Our target is a cupin domain-containing protein from Eubacteriales, or possibly one domain of it. The site spans several strands and their neighbouring loops, where acidic side chains mingle with aromatic ones.

Here is the target: MKADLVDNYLLSNIFQKLPDASEFECEEDLLTKGPLRISRILSRGQTSQVYEQEEDEWVMLLVGEAEIAFPDEHGHSIALRSGDFIFLQAGRRHQVTRTSDPCLWLCVFFAADSE

And here is our starting binder, a nanobody: QVQLVESGGGLVQAGGSLRLSCAVSGRTRSINQVGWFRQAPGKEREFVATIYWSGDKALYADSVKGRFTISRDTAKNMVFLQMNSLKIEDTALYYCAVIKRSRRALMPDEDYYDYWGQGTQVTVSS

Predicted structure:
């Protein structure tokens, strides 16, 4: 496979050159192309606030374990392990309530459906 | 669109304190985080601190940890930077900046910030 001349198309490995996330989660964009954004997030035990976002998000847990809660759905929560993925529809409030150390996420954001 | 106006800069002696303010206006719903950056003459702009708009966690550059505190008042749409134990090397033009896009992590890289103020000058003298 020939690498492109644009940085976004060079060969990279999502498991390499991980940042130090000992105090705070670290988020890095891997690709931004129009409304599409692909990021990796490294967590090490951190949790999040409740999120409500305007973008649709498909997220996959690559390494570790995590929990996501949905406060508007009777407190329903889902446990994730490596290989699990979920769709977080725009406007669907959610909160990361647990992450393992380490916990590596692959996040894909794209525009919510519209006309 | 978000408008940002910094204030509170000025001349201060080394060891002194100064408090910067950033007034945030416009469409402030969906602001993710607000940060401070600074640029000394002849240097690249560098990260100082950032804080979630809807939370209390903040991230600081190593050079300012323990001396600077970022805070916010969402009722007044204000962000503050309290600067204590100021050093001559803190002399710079200080900018506030906003991320509106969805971000889970606190972001020290200026390339992630969508809107910027014009800056306020801080000059620290011996």
């Amino acid at each position: 496979m020939k690498a492109d001349l644009v940085d976004n198309y060079l060969l990279s490995n999502i498991f390499q050159k991980l940042p130090d996330a000992s105090e705070f989660e670290c988020e890095e964009d891997l690709l931004t192309k129009g409304p599409l954004r692909i990021s990796r997030i490294l967590s090490r035990g951190q949790t999040s606030q409740v999120y409500e976002q305007e973008e649709d998000e498909w997220v996959m847990l690559l390494v570790g374990e995590a929990e996501i809660a949905f406060p508007d759905e009777h407190g329903h929560s889902i446990a994730l392990r490596s290989g699990d993925f979920i769709f977080l529809q725009a406007g669907r409030r959610h909160q990361v309530t647990r992450t393992s150390d380490p916990c590596l996420w692959l996040c894909v954001f794209f525009a919510a459906d519209s006309e | 669109q978000v408008q940002l106006v910094e204030s509170g800069g000025g001349l201060v002696q080394a060891g002194g304190s100064l408090r910067l303010s950033c007034a945030v206006s416009g469409r402030t719903r969906s602001i993710n985080q607000v940060g401070w950056f600074r640029q000394a003459p002849g240097k690249e702009r560098e990260f100082v601190a950032t804080i979630y708009w809807s939370g209390d966690k903040a991230l600081y550059a190593d050079s300012v940890k323990g001396r600077f505190t970022i805070s916010r008042d969402t009722a007044k749409n204000m962000v503050f930077l309290q600067m204590n134990s100021l050093k001559i090397e803190d002399t710079a033009l200080y900018y506030c900046a906003v991320i509106k896009r969805s971000r889970r992590a606190l972001m020290p890289d200026e390339d992630y910030y969508d809107y910027w103020g014009q800056g306020t000058q801080v000059t620290v003298s011996s």

Numbering runs sequentially along each chain, without an antibody scheme. Every structure and outcome here is a computer prediction, and nothing has been measured at the bench.

At the start, the binder's CDR3 loop makes most of the contacts. Each round alters the current lead and is compared with it, and substitutions always refer to the binder.

Round 1 brings p.Ser30Pro and p.Ser54Arg, and the prediction is essentially unchanged. In CDR1, proline rests against target Glu54 just as serine does. In CDR2, the arginine gains a backbone hydrogen bond to target Gln49 but finds no partner for its charge. We keep the starting design.

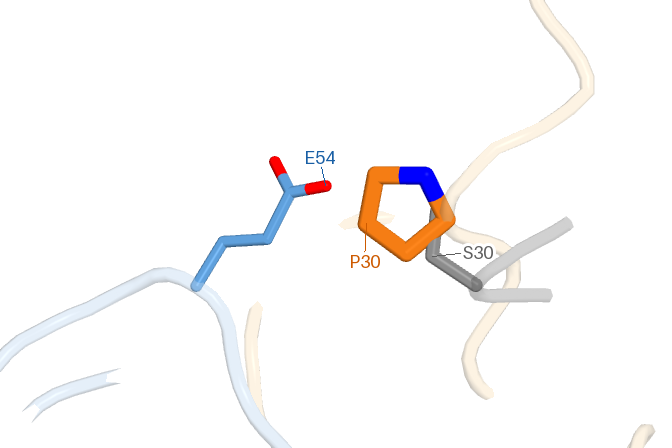
Here is p.Ser30Pro beside target Glu54, with the old side chain gray, the new one orange and target residues blue. Each close-up shows one of several predicted models, with close polar atoms joined by dashes; the discussion ignores those that don't recur across predictions.

Round 2, p.Ser54Ala with p.Gly55Ala, ranks about level. Ala54 leans on target Gln49 and makes that same backbone bond, while Ala55 only grazes it. Binder Tyr112 loses its hold on target Asp29, so gains and losses may cancel. Neither alanine stays.

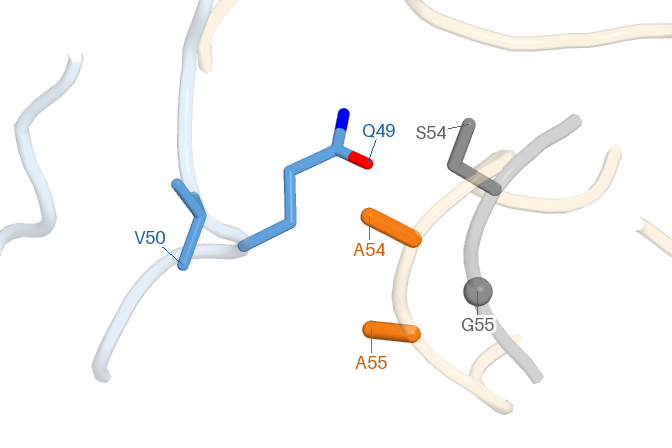
This is p.Ser54Ala and p.Gly55Ala near target Gln49 and Val50.

In round 3, p.Ser54Gly and p.Ser102Arg are predicted to strengthen binding. Gly54 also forms the backbone bond to target Gln49. In CDR3, Ser102 hydrogen-bonds to target Glu55; the longer arginine trades that for a salt bridge with Glu57, a hydrogen bond to Gln53 and contact with the ring of Tyr51. A long, positive side chain plausibly suits this aromatic, acidic patch, though the pair leaves the credit undivided. This becomes the current lead.

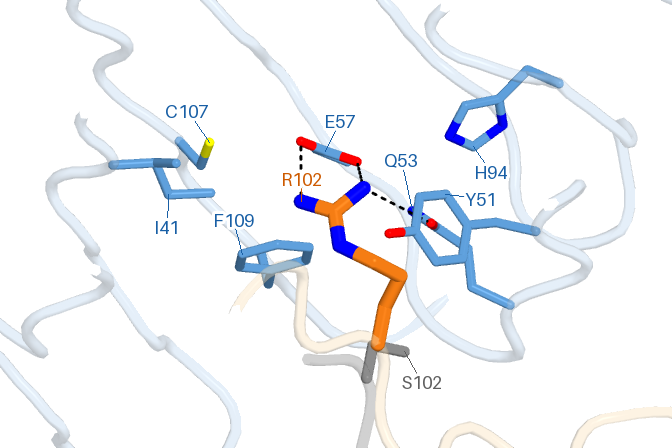
We see p.Ser102Arg among target Tyr51, Gln53, Glu57 and Phe109.

Round 4 pairs p.Lys57Glu with p.Tyr112Gln and comes out behind in the prediction. Binder position 57 still touches target Phe24, and position 112 remains marginal, so the contacts explain little. Reversing a positive charge near an acidic surface may be the cost. We drop both.

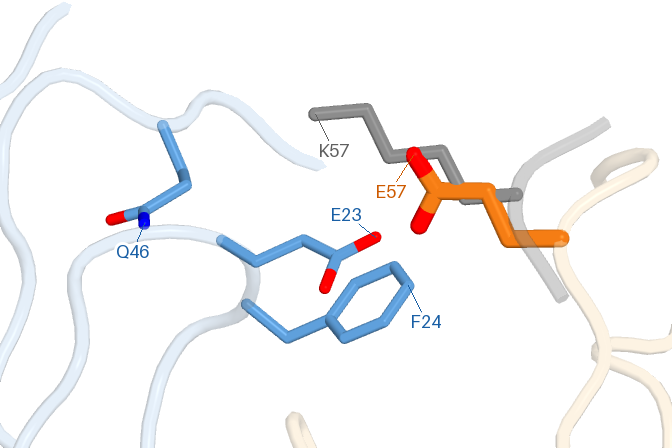
The view shows p.Lys57Glu with target Glu23, Phe24 and Gln46.

With p.Tyr52Ile and p.Gly55Tyr in round 5, predicted binding holds steady. Isoleucine takes over the tyrosine's contact with target Gln49, and the new Tyr55 settles against it too, while binder Asn32 loses its backbone bond there. This edge seems tolerant of different shapes. The current lead stands.

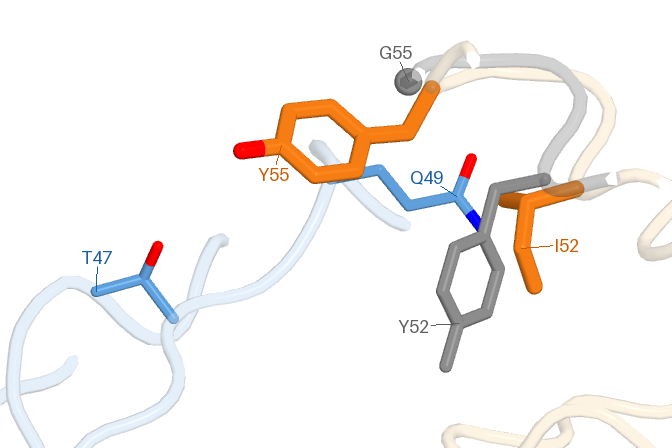
Here p.Tyr52Ile and p.Gly55Tyr appear beside target Thr47 and Gln49.

Round 6, p.Arg102Ile with p.Arg103Asp, is predicted to bind far worse. In the current lead, Arg102 pairs with target Glu57, and Arg103 with Glu27 and Asp29. The variant cannot be placed reliably, so we have no new contacts to read. Chemically, isoleucine cannot form a salt bridge, and aspartate would probably be repelled by those acids. Both are discarded.

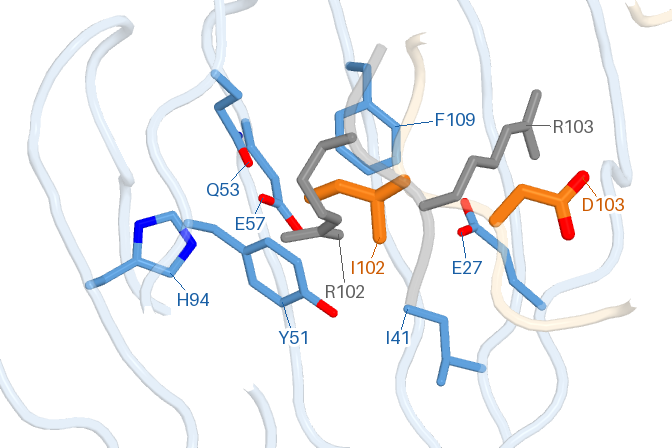
This shows p.Arg102Ile and p.Arg103Asp with target Glu27, Tyr51, Glu57 and Phe109.

For round 7 we have p.Arg101Gly and p.Leu106Phe, and the design ranks lower. Arg101 sits near the like charge of target Arg37, but it also forms a salt bridge with Glu55. Glycine removes both, and perhaps loosens the loop. Phenylalanine simply keeps leucine's contact with target Phe24. Neither is retained.

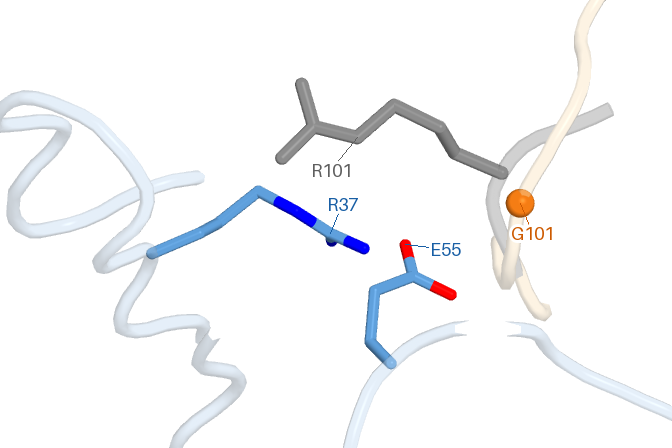
Target Arg37 and Glu55 are drawn with p.Arg101Gly.

Round 8 combines p.Asn32Gln and p.Arg102His, giving what is expected to be a weaker binder. Gln32 bonds to the backbone of target Glu52 in place of Gln49. His102 preserves most of arginine's contacts but lacks the salt bridge to target Glu57, as we might expect of a shorter, mostly neutral side chain. The current lead is unchanged.

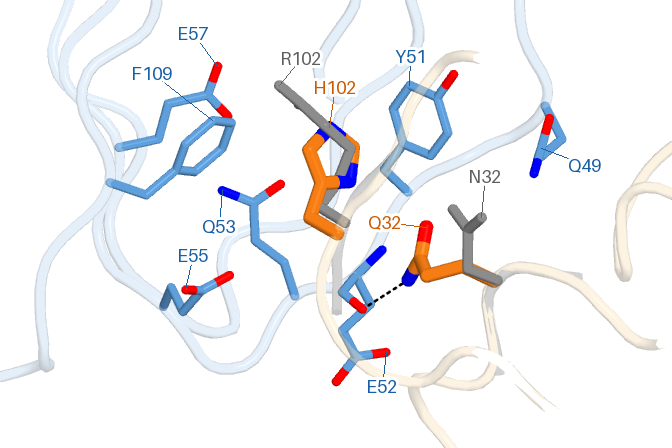
We see p.Asn32Gln and p.Arg102His near target Gln49, Glu52, Gln53 and Glu57.

In round 9, p.Arg27Lys and p.Arg104Lys come out far behind in the prediction. Binder position 27 hardly meets the target either way. Arg104, however, forms a salt bridge with target Glu25, hydrogen-bonds to Ser43 and lies against Trp105, and lysine loses all of these. Charge alone appears insufficient here; arginine's flat, branched tip may be what fits. We keep the arginines.

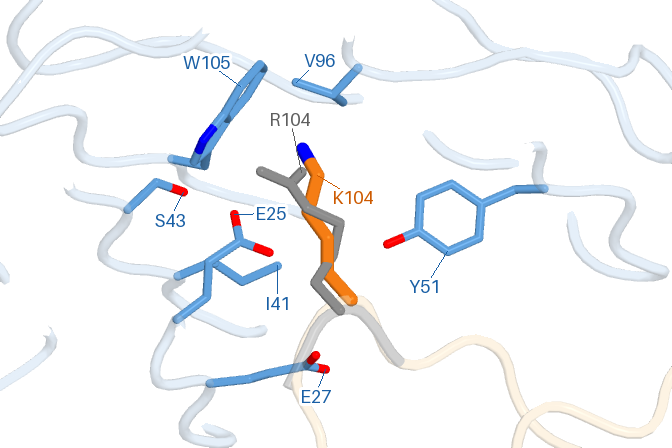
Here is p.Arg104Lys among target Glu25, Ile41, Ser43, Tyr51 and Trp105.

Round 10 introduces p.Asn32Ser and p.Asp111Phe, and this design is predicted to bind better. The smaller Ser32 keeps the backbone bond to target Gln49 and now nestles against Tyr51, to which binder Arg103 gains a backbone bond. Phe111 has no lasting target contact, although removing an acid might help against this surface. We cannot separate the effects, and both enter the current lead.

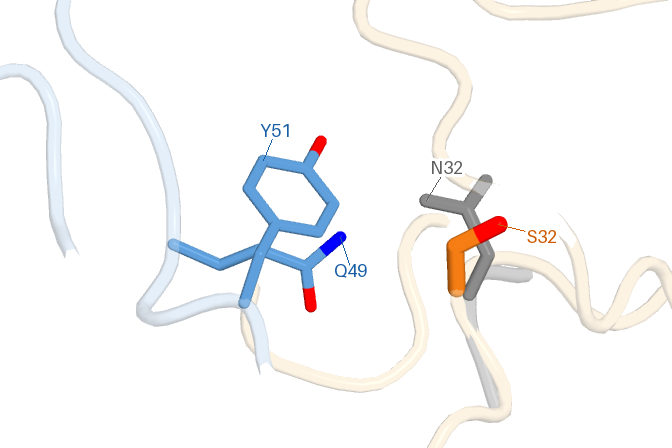
This is p.Asn32Ser next to target Gln49 and Tyr51.

Round 11, p.Arg29Gly with p.Arg103Lys, is predicted to weaken binding sharply. Glycine gives up the CDR1 salt bridge to target Glu52. Lys103 still pairs with target Glu27 and Asp29, but no longer lies against Arg37, and binder Arg102 loses its backbone bond to that residue. Either change could be responsible, and neither goes forward.

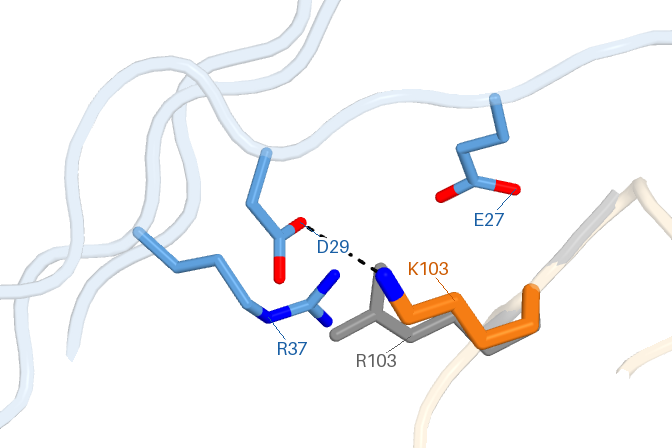
Target Glu27, Asp29 and Arg37 accompany p.Arg103Lys.

Round 12 makes p.Ser32Asn and p.Tyr52Gly, and ranks lower. The restored asparagine only brushes target Gln49 and Tyr51, and binder Arg103 loses its backbone bond to Tyr51. That is consistent with serine fitting better, but removing the binder's Tyr52 ring could also unsettle the loops. We stay with the current lead.

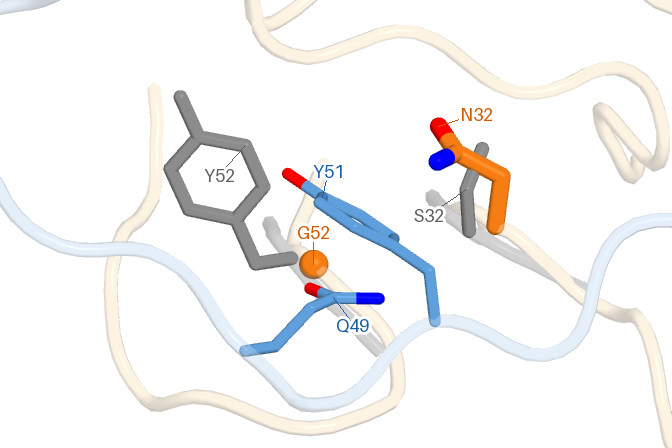
The view shows p.Ser32Asn and p.Tyr52Gly with target Gln49 and Tyr51.

With p.Arg103Asn and p.Leu106Glu, round 13 is expected to give a much weaker binder. No dependable pose emerges. Presumably, neutral asparagine cannot replace the salt bridges to target Glu27 and Asp29, and glutamate is a poor substitute for leucine against the hydrophobic target Phe24. Both are set aside.

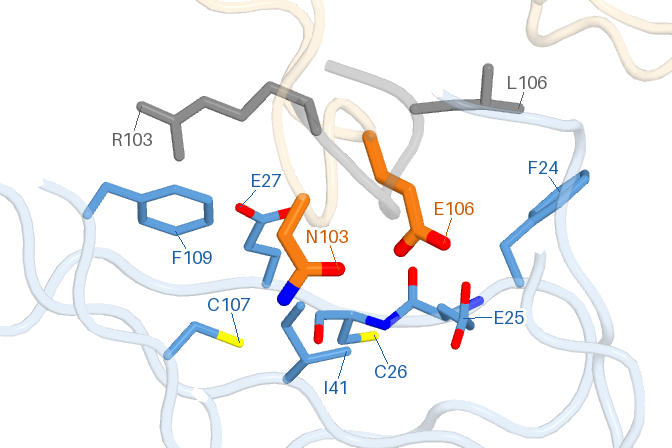
Laid onto the earlier design's pose, p.Arg103Asn and p.Leu106Glu appear with target Phe24, Glu25 and Glu27.

Round 14 tries p.Gly55Trp and p.Arg104Tyr, and ranks far lower. Tryptophan adds contact with target Ser48 and Gln49. Tyr104 hydrogen-bonds to target Glu57 and His94, abandoning Glu25, Ser43 and Trp105 as lysine did. Meanwhile, CDR1 loses its bonds to target Glu52 and Glu54. The new contacts apparently cannot make up for the old, and we keep neither substitution.

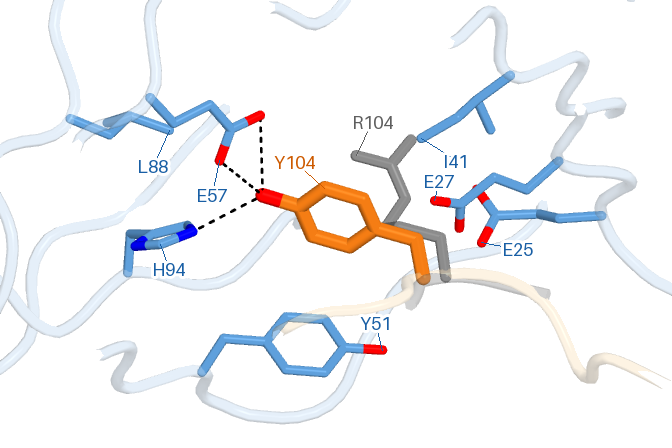
Here is p.Arg104Tyr among target Glu25, Tyr51, Glu57 and His94.

In round 15, p.Gln33Ala and p.Gly55Asp come out ahead in the prediction. Position 33 has no persistent target contact before or after, and Asp55, like glycine, only skims target Gln49. Binder Arg102 gains a backbone bond to target Glu55 and loses its hydrogen bond to Gln53. These contacts do not readily explain the gain. Both substitutions are carried forward.

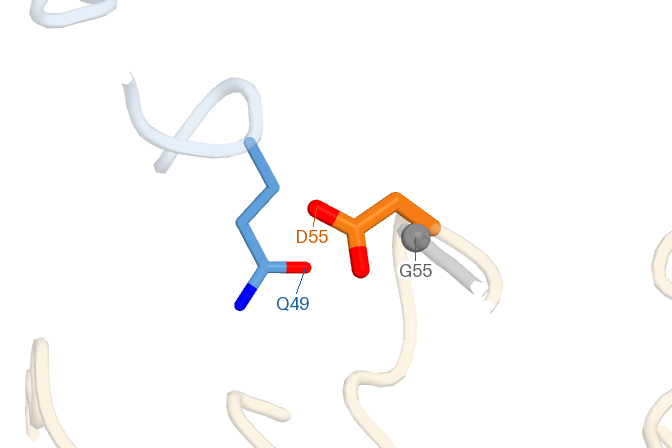
This shows p.Gly55Asp beside target Gln49.

That gives us the best design overall, carrying p.Asn32Ser, p.Gln33Ala, p.Ser54Gly, p.Gly55Asp, p.Ser102Arg and p.Asp111Phe. It is predicted to bind far better than the start, and its interface is modelled with confidence.

Its sequence is: QVQLVESGGGLVQAGGSLRLSCAVSGRTRSISAVGWFRQAPGKEREFVATIYWGDDKALYADSVKGRFTISRDTAKNMVFLQMNSLKIEDTALYYCAVIKRRRRALMPDEFYYDYWGQGTQVTVSS

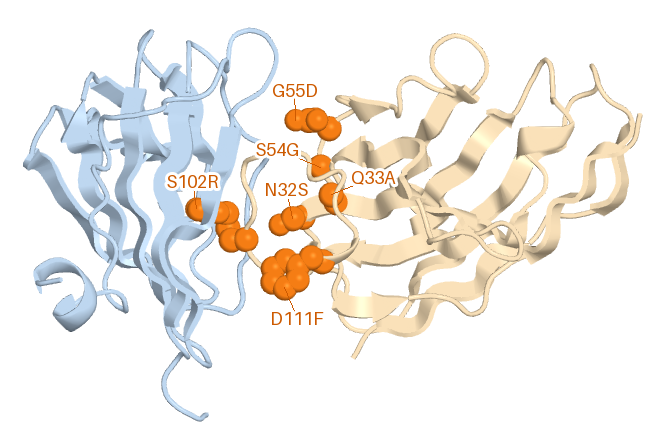
The whole final complex shows the target in pale blue and the binder in pale orange, with side chains that differ from the start as orange spheres.

So what does this target want? The predictions favor a positively charged CDR3, with arginine at 102 reaching target Glu57, at 103 pairing with Glu27 and Asp29, and at 104 meeting Glu25, Ser43 and Trp105. Beside them, binder Ala105 makes a backbone bond to target Glu27, and hydrophobic Leu106 covers Phe24. The favored designs also keep Arg101, Lys100 paired with target Glu54, Arg29 near target Glu52, and a small serine at 32 by target Gln49.

CDR2 positions 54 and 55 look more permissive, even accepting an acid at 55, though extra bulk there brings no predicted gain. Since substitutions come in pairs, these individual preferences remain inferences. What the predictions discourage most is putting acids into the contacting stretch of CDR3 or replacing its central arginines, even with lysine.